The surface this binder covers is the exposed edge of a beta strand, flanked by hydrophobic side chains and bordered by loops carrying charged and polar groups. It belongs to a DUF6917 domain-containing protein from Clostridia, and the sequence used here may be just one domain of that protein.

Target: MFKENPYALKKEINGRLVVVLRGKLEKRGLELISSISRVVKQGEIHELIVTTQEASPGGTVERVAYIGFVEIYQGGVIVVGDGVYCGEQYLGQIVGFEETHMPNHLNLVIRSDDFSSGLERGLELDMKVIFKQRK

Starting design, a 68-residue minibinder: DEEEIAAILRRDHPPLQWMRNVRVLSAERRPDGRAVLTIRFEDPDGVEMEARVEIPADEEELRRFLEQ

Predicted structure:
Amino acid sequence: MFKENPYALKKEINGRLVVVLRGKLEKRGLELISSISRVVKQGEIHELIVTTQEASPGGTVERVAYIGFVEIYQGGVIVVGDGVYCGEQYLGQIVGFEETHMPNHLNLVIRSDDFSSGLERGLELDMKVIFKQRK
Amino acid sequence: DEEEIAAILRRDHPPLQWMRNVRVLSAERRPDGRAVLTIRFEDPDGVEMEARVEIPADEEELRRFLEQ
């Protein structure tokens, strides 16, 4: 009797921080799309934004702090609820996606208890960004 | 030259092509030899932002520009 392949691991979705931002806005008006997932591919560069608001797909986010831009190294499907790490910091969980700047880039919106932008958090260029799916 | 640097940033960081009114606040060489810029700019809605960004993977090309 063959066991399941122990190497059928979920691929980590990751990239590196290629821009670190300082900026905050109380009334941004981000309209999160209704989709609970988005595909990201190697080489794409997308924006990371945190909010302290409770939010969900289809909702609007007003209070934001800008983290930076991630260049995707290993792609996959990012899903609402995925945890986001940068360096050793846990940034929060994905709450939705926002398409104002498409096709240029996607806004990846993260719920965080910390209303600090990327530079205020001490984040640095080339830090590894990891998206961890929950099981 | 800020105009030249801004053009290189937009070429090598396509998501930042929406930046307006880019101004270079500083440029630093890190101990590992890479160059890092601190810039100020505005998004399309006029929100002023600050960014740290490295000169991109084509640093060799940029270095050749600076050496000419």
């Amino acid at each position: 009797m063959f066991k399941e392949n122990p190497y059928a691991l979920k691929k980590e979705i990751n990239g590196r921080l290629v821009v670190v931002l300082r900026g905050k806005l109380e009334k941004r008006g981000l309209e999160l799309i209704s989709s609970i997932s988005r595909v990201v591919k190697q080489g794409e560069i997308h924006e990371l934004i945190v909010t302290t608001q409770e939010a969900s797909p289809g909702g609007t986010v007003e209070r934001v702090a800008y983290i930076g831009f991630v260049e995707i190294y290993q792609g996959g499907v990012i899903v609402v609820g995925d945890g986001v790490y940068c360096g050793e910091q846990y940034l929060g969980q994905i709450v939705g996606f926002e398409e104002t700047h498409m096709p240029n880039h996607l806004n990846l919106v993260i719920r965080s208890d910390d209303f600090s932008s990327g530079l205020e958090r001490g984040l640095e260029l080339d830090m590894k960004v990891i998206f961890k799916q929950r099981k | 030259d800020e105009e030249e640097i801004a053009a290189i940033l937009r070429r090598d960081h396509p998501p930042l092509q929406w930046m307006r009114n880019v101004r270079v606040l500083s440029a630093e060489r890190r101990p590992d030899g890479r160059a890092v810029l601190t810039i100020r700019f505005e998004d399309p809605d006029g929100v002023e932002m600050e960014a740290r960004v490295e000169i991109p993977a084509d640093e060799e090309e940029l270095r050749r520009f600076l050496e000419q």

Every structure and outcome here is a computer prediction, not a laboratory measurement. At the start, the binder's third strand pairs with the target's backbone at Val20 and Arg22, while a binder loop rests against target Val19, Ile45 and Phe69. Each variant is built on the current lead, the best design so far, and compared with it. Changes are always in the binder, and the residues they touch are the target's.

The first variant combines Leu16Arg and Ala51Ile. Leu16 is a loop residue lying against Val19 and Phe69, while Ala51, on the third strand, only grazes Val19, Val20 and Leu21. The pair is predicted to weaken binding sharply, and no reliable complex emerges. A charge on a hydrophobic patch and extra bulk beside the paired strands are both plausible causes.

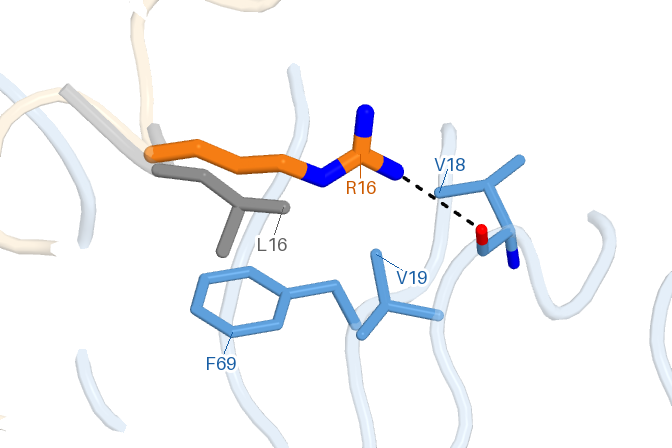
Leu16Arg near target Val18, Val19 and Phe69, with the old side chain gray, the new one orange and the target blue. Throughout, dashed lines are the polar contacts of just the one model drawn; the description keeps to bonds found in a majority of the models.

Next come Pro14Asn and Ala51Phe. Pro14, in the same loop as Leu16, makes a backbone hydrogen bond to Asn104. Against the target, this variant is predicted to perform far worse than the current lead, with no dependable placement. Losing proline may loosen the loop, or the new ring may not fit at 51.

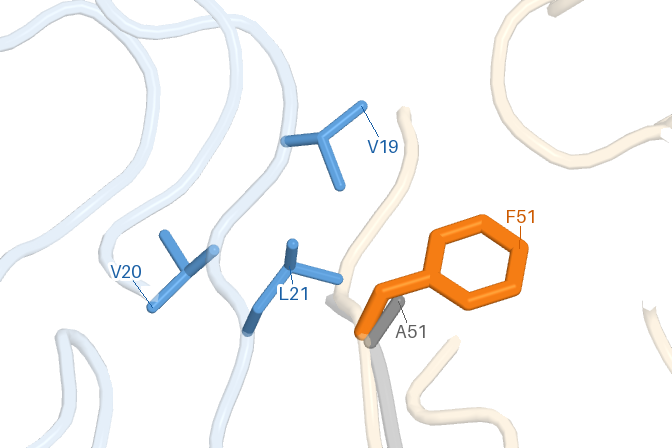
Ala51Phe near target Val19, Val20 and Leu21.

Val47Tyr replaces a third-strand residue that touches Leu25, and Ala51Ile accompanies it. This one is a drop, expected to bind far worse. Its position on the target is uncertain, but both changes enlarge side chains along the pairing strand, so crowding is a reasonable guess.

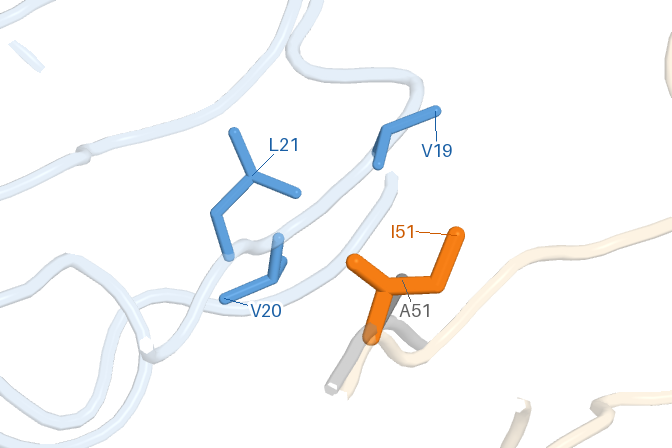
Ala51Ile beside target Val19, Val20 and Leu21.

Pro14Glu revisits the loop residue bonded to Asn104, together with Glu50Lys. Glu50 pairs backbone to backbone with Arg22, forms a salt bridge with it, and touches Leu119. Predicted binding falls steeply, leaving no trustworthy arrangement. Lysine would turn attraction to Arg22 into repulsion, though the loop change may also matter.

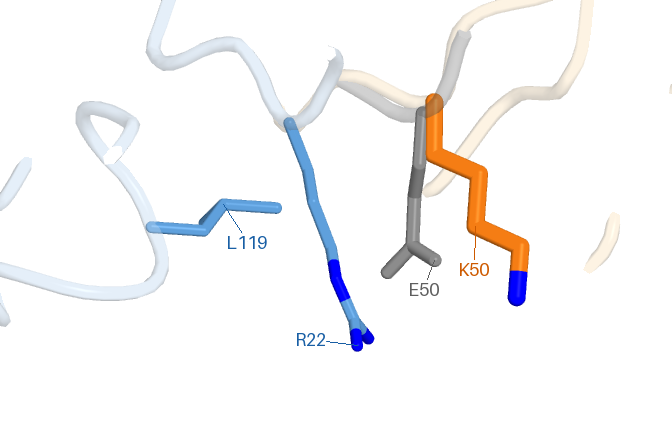
Glu50Lys near target Arg22 and Leu119.

Met49Phe and Arg52Tyr put rings on the third strand. Met49 lies against Leu21 and Tyr66, while Arg52 pairs with the Val20 backbone and touches Leu119. With these changes, the interaction is predicted to be disfavoured. Tyr52 keeps those contacts and also packs against Val20 and Leu125, but Phe49 loses Leu21, perhaps because a rigid ring cannot follow methionine's path.

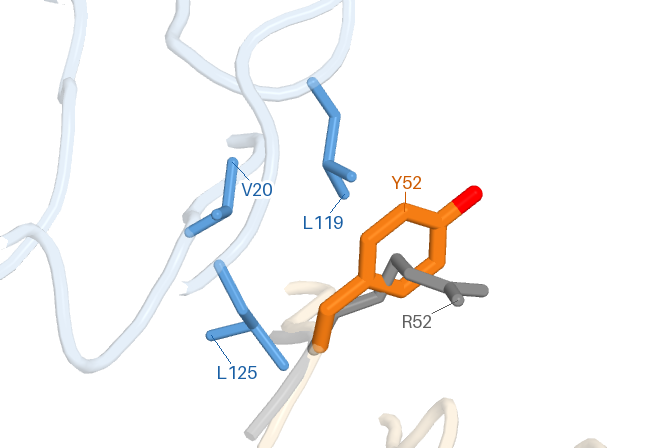
Arg52Tyr near target Val20, Leu119 and Leu125.

Asp43Asn alters a second-strand residue with no lasting target contact, and Val47Ala trims the side chain against Leu25. The pair is predicted to strengthen binding and becomes the current lead. Asn43 hydrogen-bonds to Tyr66, and Ala47 still reaches Leu25. Binder Asp45 gains packing and a salt bridge with Arg28, and binder Met49 now touches Gly23. This end of the binder may be settling closer, though neither change can claim sole credit.

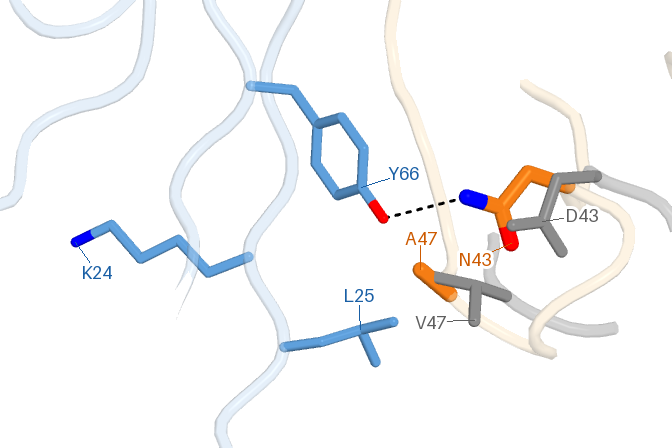
Val47Ala and Asp43Asn near target Lys24, Leu25 and Tyr66.

Phe41Arg replaces a second-strand ring resting on Leu21, while Glu50Ala removes the acid facing Arg22. The variant is expected to perform far worse than the current lead, and no convincing complex forms. It gives up a salt bridge and puts a charge by a hydrophobic residue, and either could be costly.

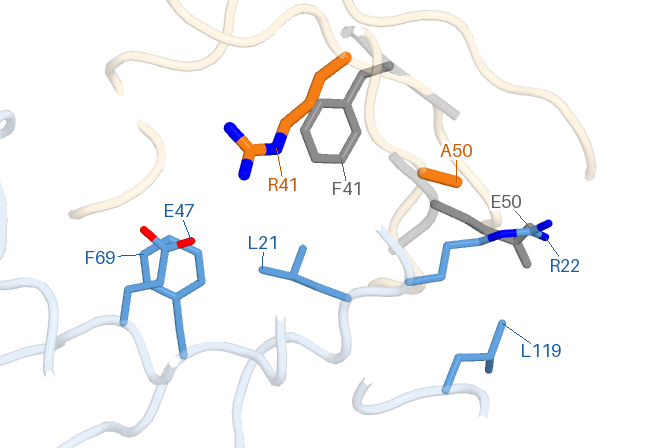
Glu50Ala and Phe41Arg near target Leu21, Arg22, Phe69 and Leu119.

Arg30, on the first strand, forms a salt bridge with Asp126 in the current lead, and Asn43 bonds to Tyr66. Changing them with Arg30Glu and Asn43Leu gives another drop, with weaker predicted binding. Glu30 finds no partner, Leu43 only brushes Tyr66, and binder Asp45 lets go of Arg28. The lost polar links probably account for the decline.

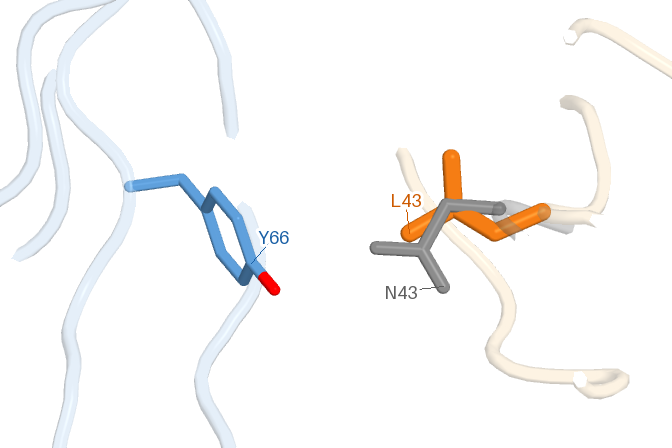
Asn43Leu near target Tyr66.

Glu50Asp shortens the acid touching Arg22 and Leu119, while Val53Ile enlarges a third-strand residue against Val19. Predicted binding stays about flat, so the current lead stands. Asp50 loses Leu119 but keeps its backbone bond and salt bridge to Arg22, and Ile53 still meets Val19. Charge seems to matter more than length at 50.

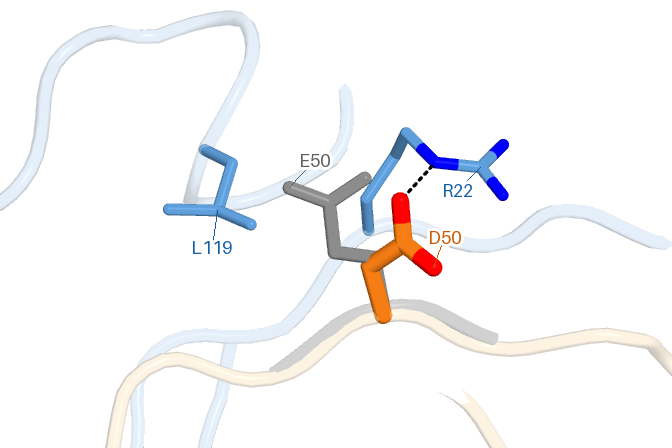
Glu50Asp near target Arg22 and Leu119.

Asp45Leu removes the loop acid paired with Arg28, and Ala51Ile again enlarges the residue skimming Val19, Val20 and Leu21. The modelled interaction is strongly disfavoured, with no well-defined placement. The lost salt bridge could contribute, but every variant enlarging Ala51 has fared this way, suggesting little room there.

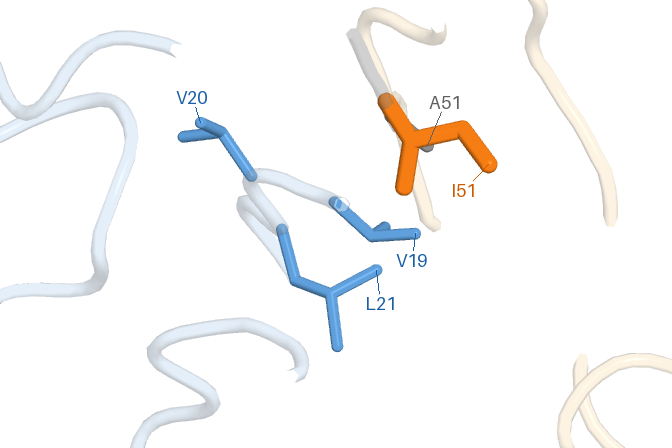
Ala51Ile next to target Val19, Val20 and Leu21.

Met49Ile changes the residue touching Leu21, Gly23 and Tyr66, and Glu54Arg reverses a third-strand charge sitting near the like-charged Asp126. Binding is predicted to be roughly unchanged, and neither is kept. Ile49 holds Leu21 and Tyr66 but loses Gly23. Arg54 forms a salt bridge with Asp126 while binder Arg30 loses its own, so one bridge may simply replace another.

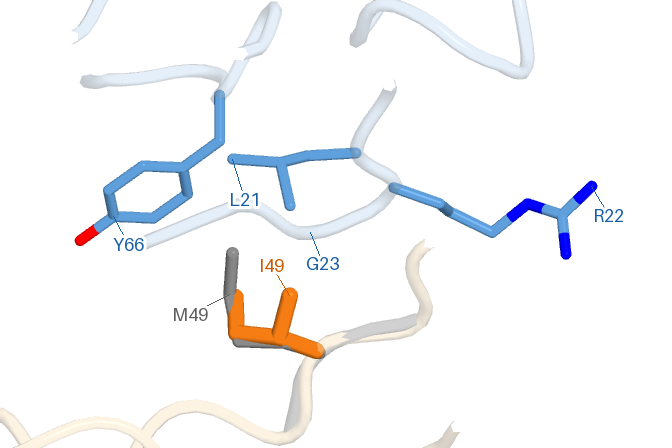
Met49Ile near target Leu21, Arg22, Gly23 and Tyr66.

Pro14Trp and Asn43Val replace the residues hydrogen-bonded to Asn104 and Tyr66, respectively. This variant is predicted to perform worse than the current lead. Trp14 reaches Val19, but both hydrogen bonds vanish, as does binder Asp45's hold on Arg28. That hold also went with Asn43Leu, hinting that asparagine helps position the neighbouring loop.

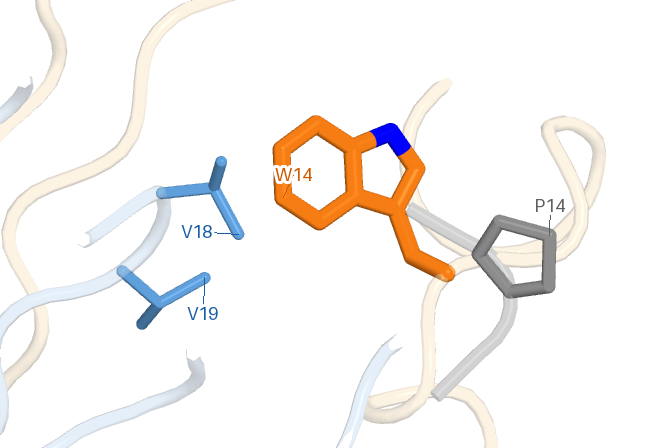
Pro14Trp near target Val18 and Val19.

Pro15Glu changes a loop residue lying against Ile45, Phe69 and His105, and Asp45Glu lengthens the binder acid facing Arg28. This is a keeper, predicted to bind far better, and both changes enter the current lead. Glu15 trades His105 for Val19, presumably packing through the carbon portion of its side chain. Glu45 keeps Arg28 and adds a hydrogen bond to His101, which binder Pro44 now touches too. Extra reach could be helping at either site.

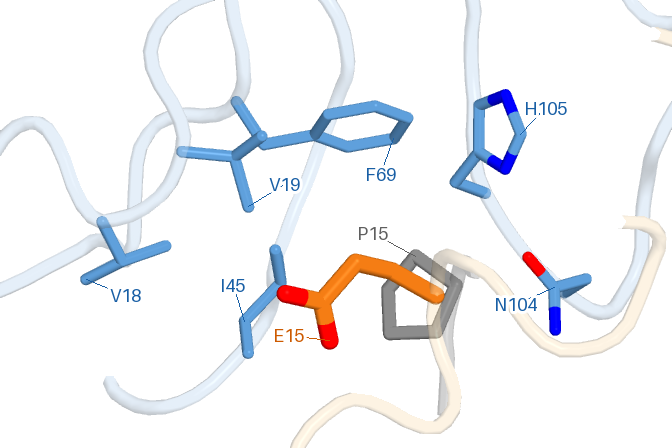
Pro15Glu near target Val19, Ile45, Phe69 and His105.

Glu15Met swaps the residue now against Val19, Ile45 and Phe69, and Gly46Val adds a side chain to the third strand where there was no steady contact. Predicted binding goes down. Val46 meets Leu25 and Tyr66, but Met15 loses Val19. Binder Trp18, Asn43 and Pro44 also part from His105, Tyr66 and His101, respectively, so the added bulk may be displacing its neighbours.

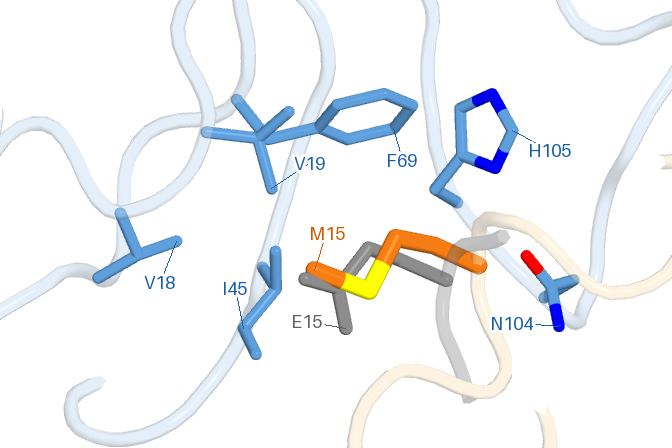
Glu15Met near target Val19, Ile45 and Phe69.

Glu42Ile alters a second-strand residue with no regular partner, alongside Val53Ile against Val19. The modelled interaction is essentially unaffected, and the current lead stays. Ile42 also finds no partner and Ile53 keeps Val19. Binder Trp18 loses His105, apparently at little cost.

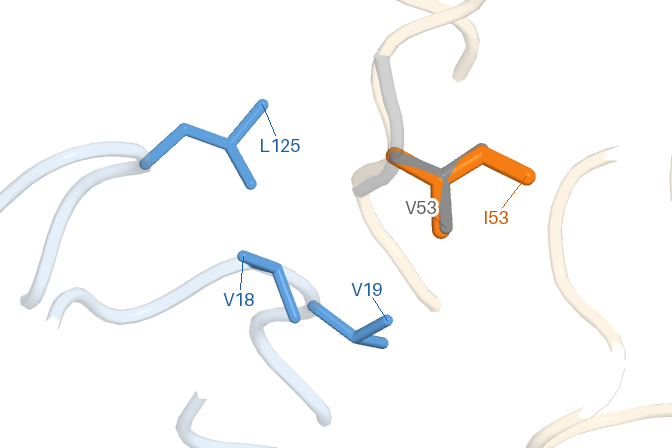
Val53Ile near target Val18, Val19 and Leu125.

Glu15Gly removes the side chain lying on Val19, Ile45 and Phe69, again with Val53Ile. The pair is predicted to weaken binding. Gly15 only skims the surface, and binder Pro14 and Glu45 lose their hydrogen bonds, despite new packing by binder Trp18 on His101 and Glu45 on Leu25. Since Val53Ile appeared twice without evident harm, glycine is the likelier cause, through lost packing or a looser loop.

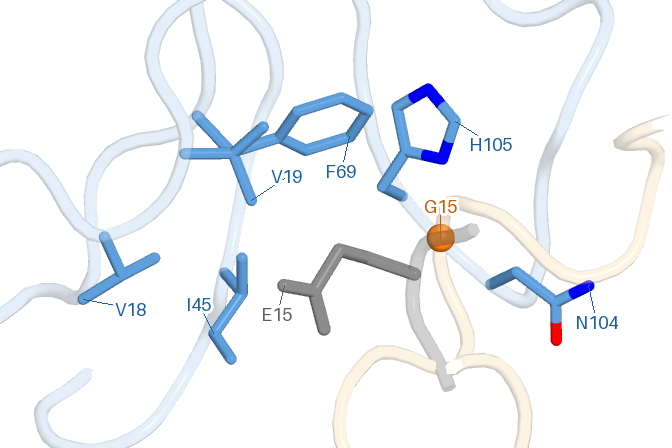
Glu15Gly near target Val19, Ile45, Phe69 and Asn104.

Glu15Pro restores the original residue on that same patch, while Arg63Glu reverses a charge in the second helix that has no steady target contact. This variant is expected to perform worse than the current lead. Pro15 regains His105 but loses Val19, and Glu63 has no partner. That supports a role for Glu15, although the helix change could act indirectly.

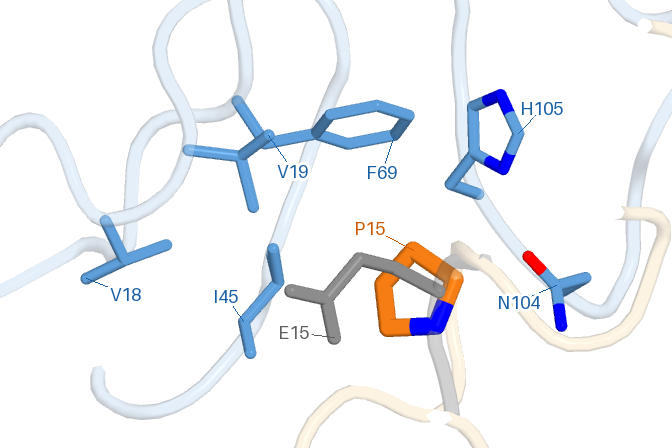
Glu15Pro near target Val19, Ile45, Phe69 and His105.

Arg30Lys changes the partner of Asp126, and Glu48Gly strips a third-strand side chain that only brushes Arg22 and Gly23. The prediction is about even, with no real gain or loss, and neither is kept. Gly48 remains marginal and Lys30 scarcely reaches Asp126, suggesting that this salt bridge is dispensable.

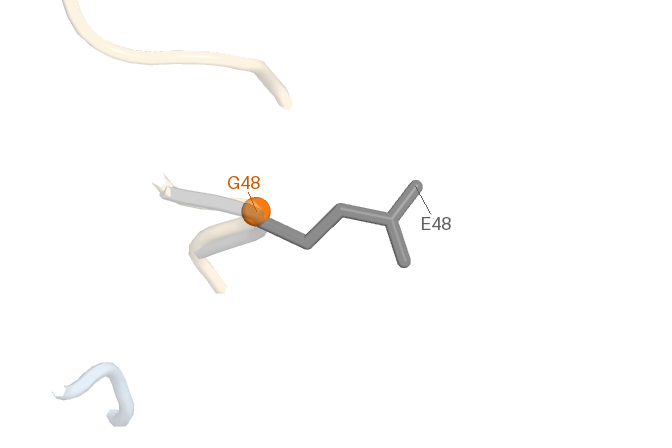
Glu48Gly, with no target residue close enough to be drawn.

The best design overall carries Pro15Glu, Asp43Asn, Asp45Glu and Val47Ala. It is predicted to bind far better than the starting design, with a confidently modelled interface.

Final design: DEEEIAAILRRDHPELQWMRNVRVLSAERRPDGRAVLTIRFENPEGAEMEARVEIPADEEELRRFLEQ

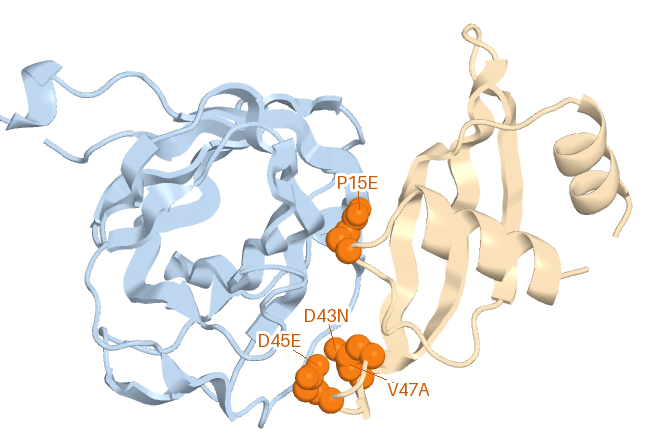
The final complex, with the target pale blue, the binder pale orange and side chains that differ from the start as orange spheres.

Because changes came in pairs, the lessons for single positions are inferences. The predictions favour a binder strand that pairs with target Val20 and Arg22 through positions 52 and 50, with an acid at 50 and a small residue at 51. Around it, they favour methionine or isoleucine at 49 against Leu21 and Tyr66, and valine or isoleucine at 53 against Val19.

At one end of that strand, the preferred combination is alanine at 47 beside target Leu25, asparagine at 43 bonding to Tyr66, and glutamate at 45 reaching Arg28 and His101. In the loop over target Val19, Ile45 and Phe69, it is glutamate at 15, flanked by Pro14 and a hydrophobic Leu16.

The predictions argue against bulk at binder positions 46, 47 and 51, positive charge at 16, 41 and 50, and hydrophobic replacements for the polar residues at 43 and 45. Reworking the charges around target Asp126 brings no predicted gain, and extra hydrophobic contact does not appear to repay the loss of well-placed hydrogen bonds.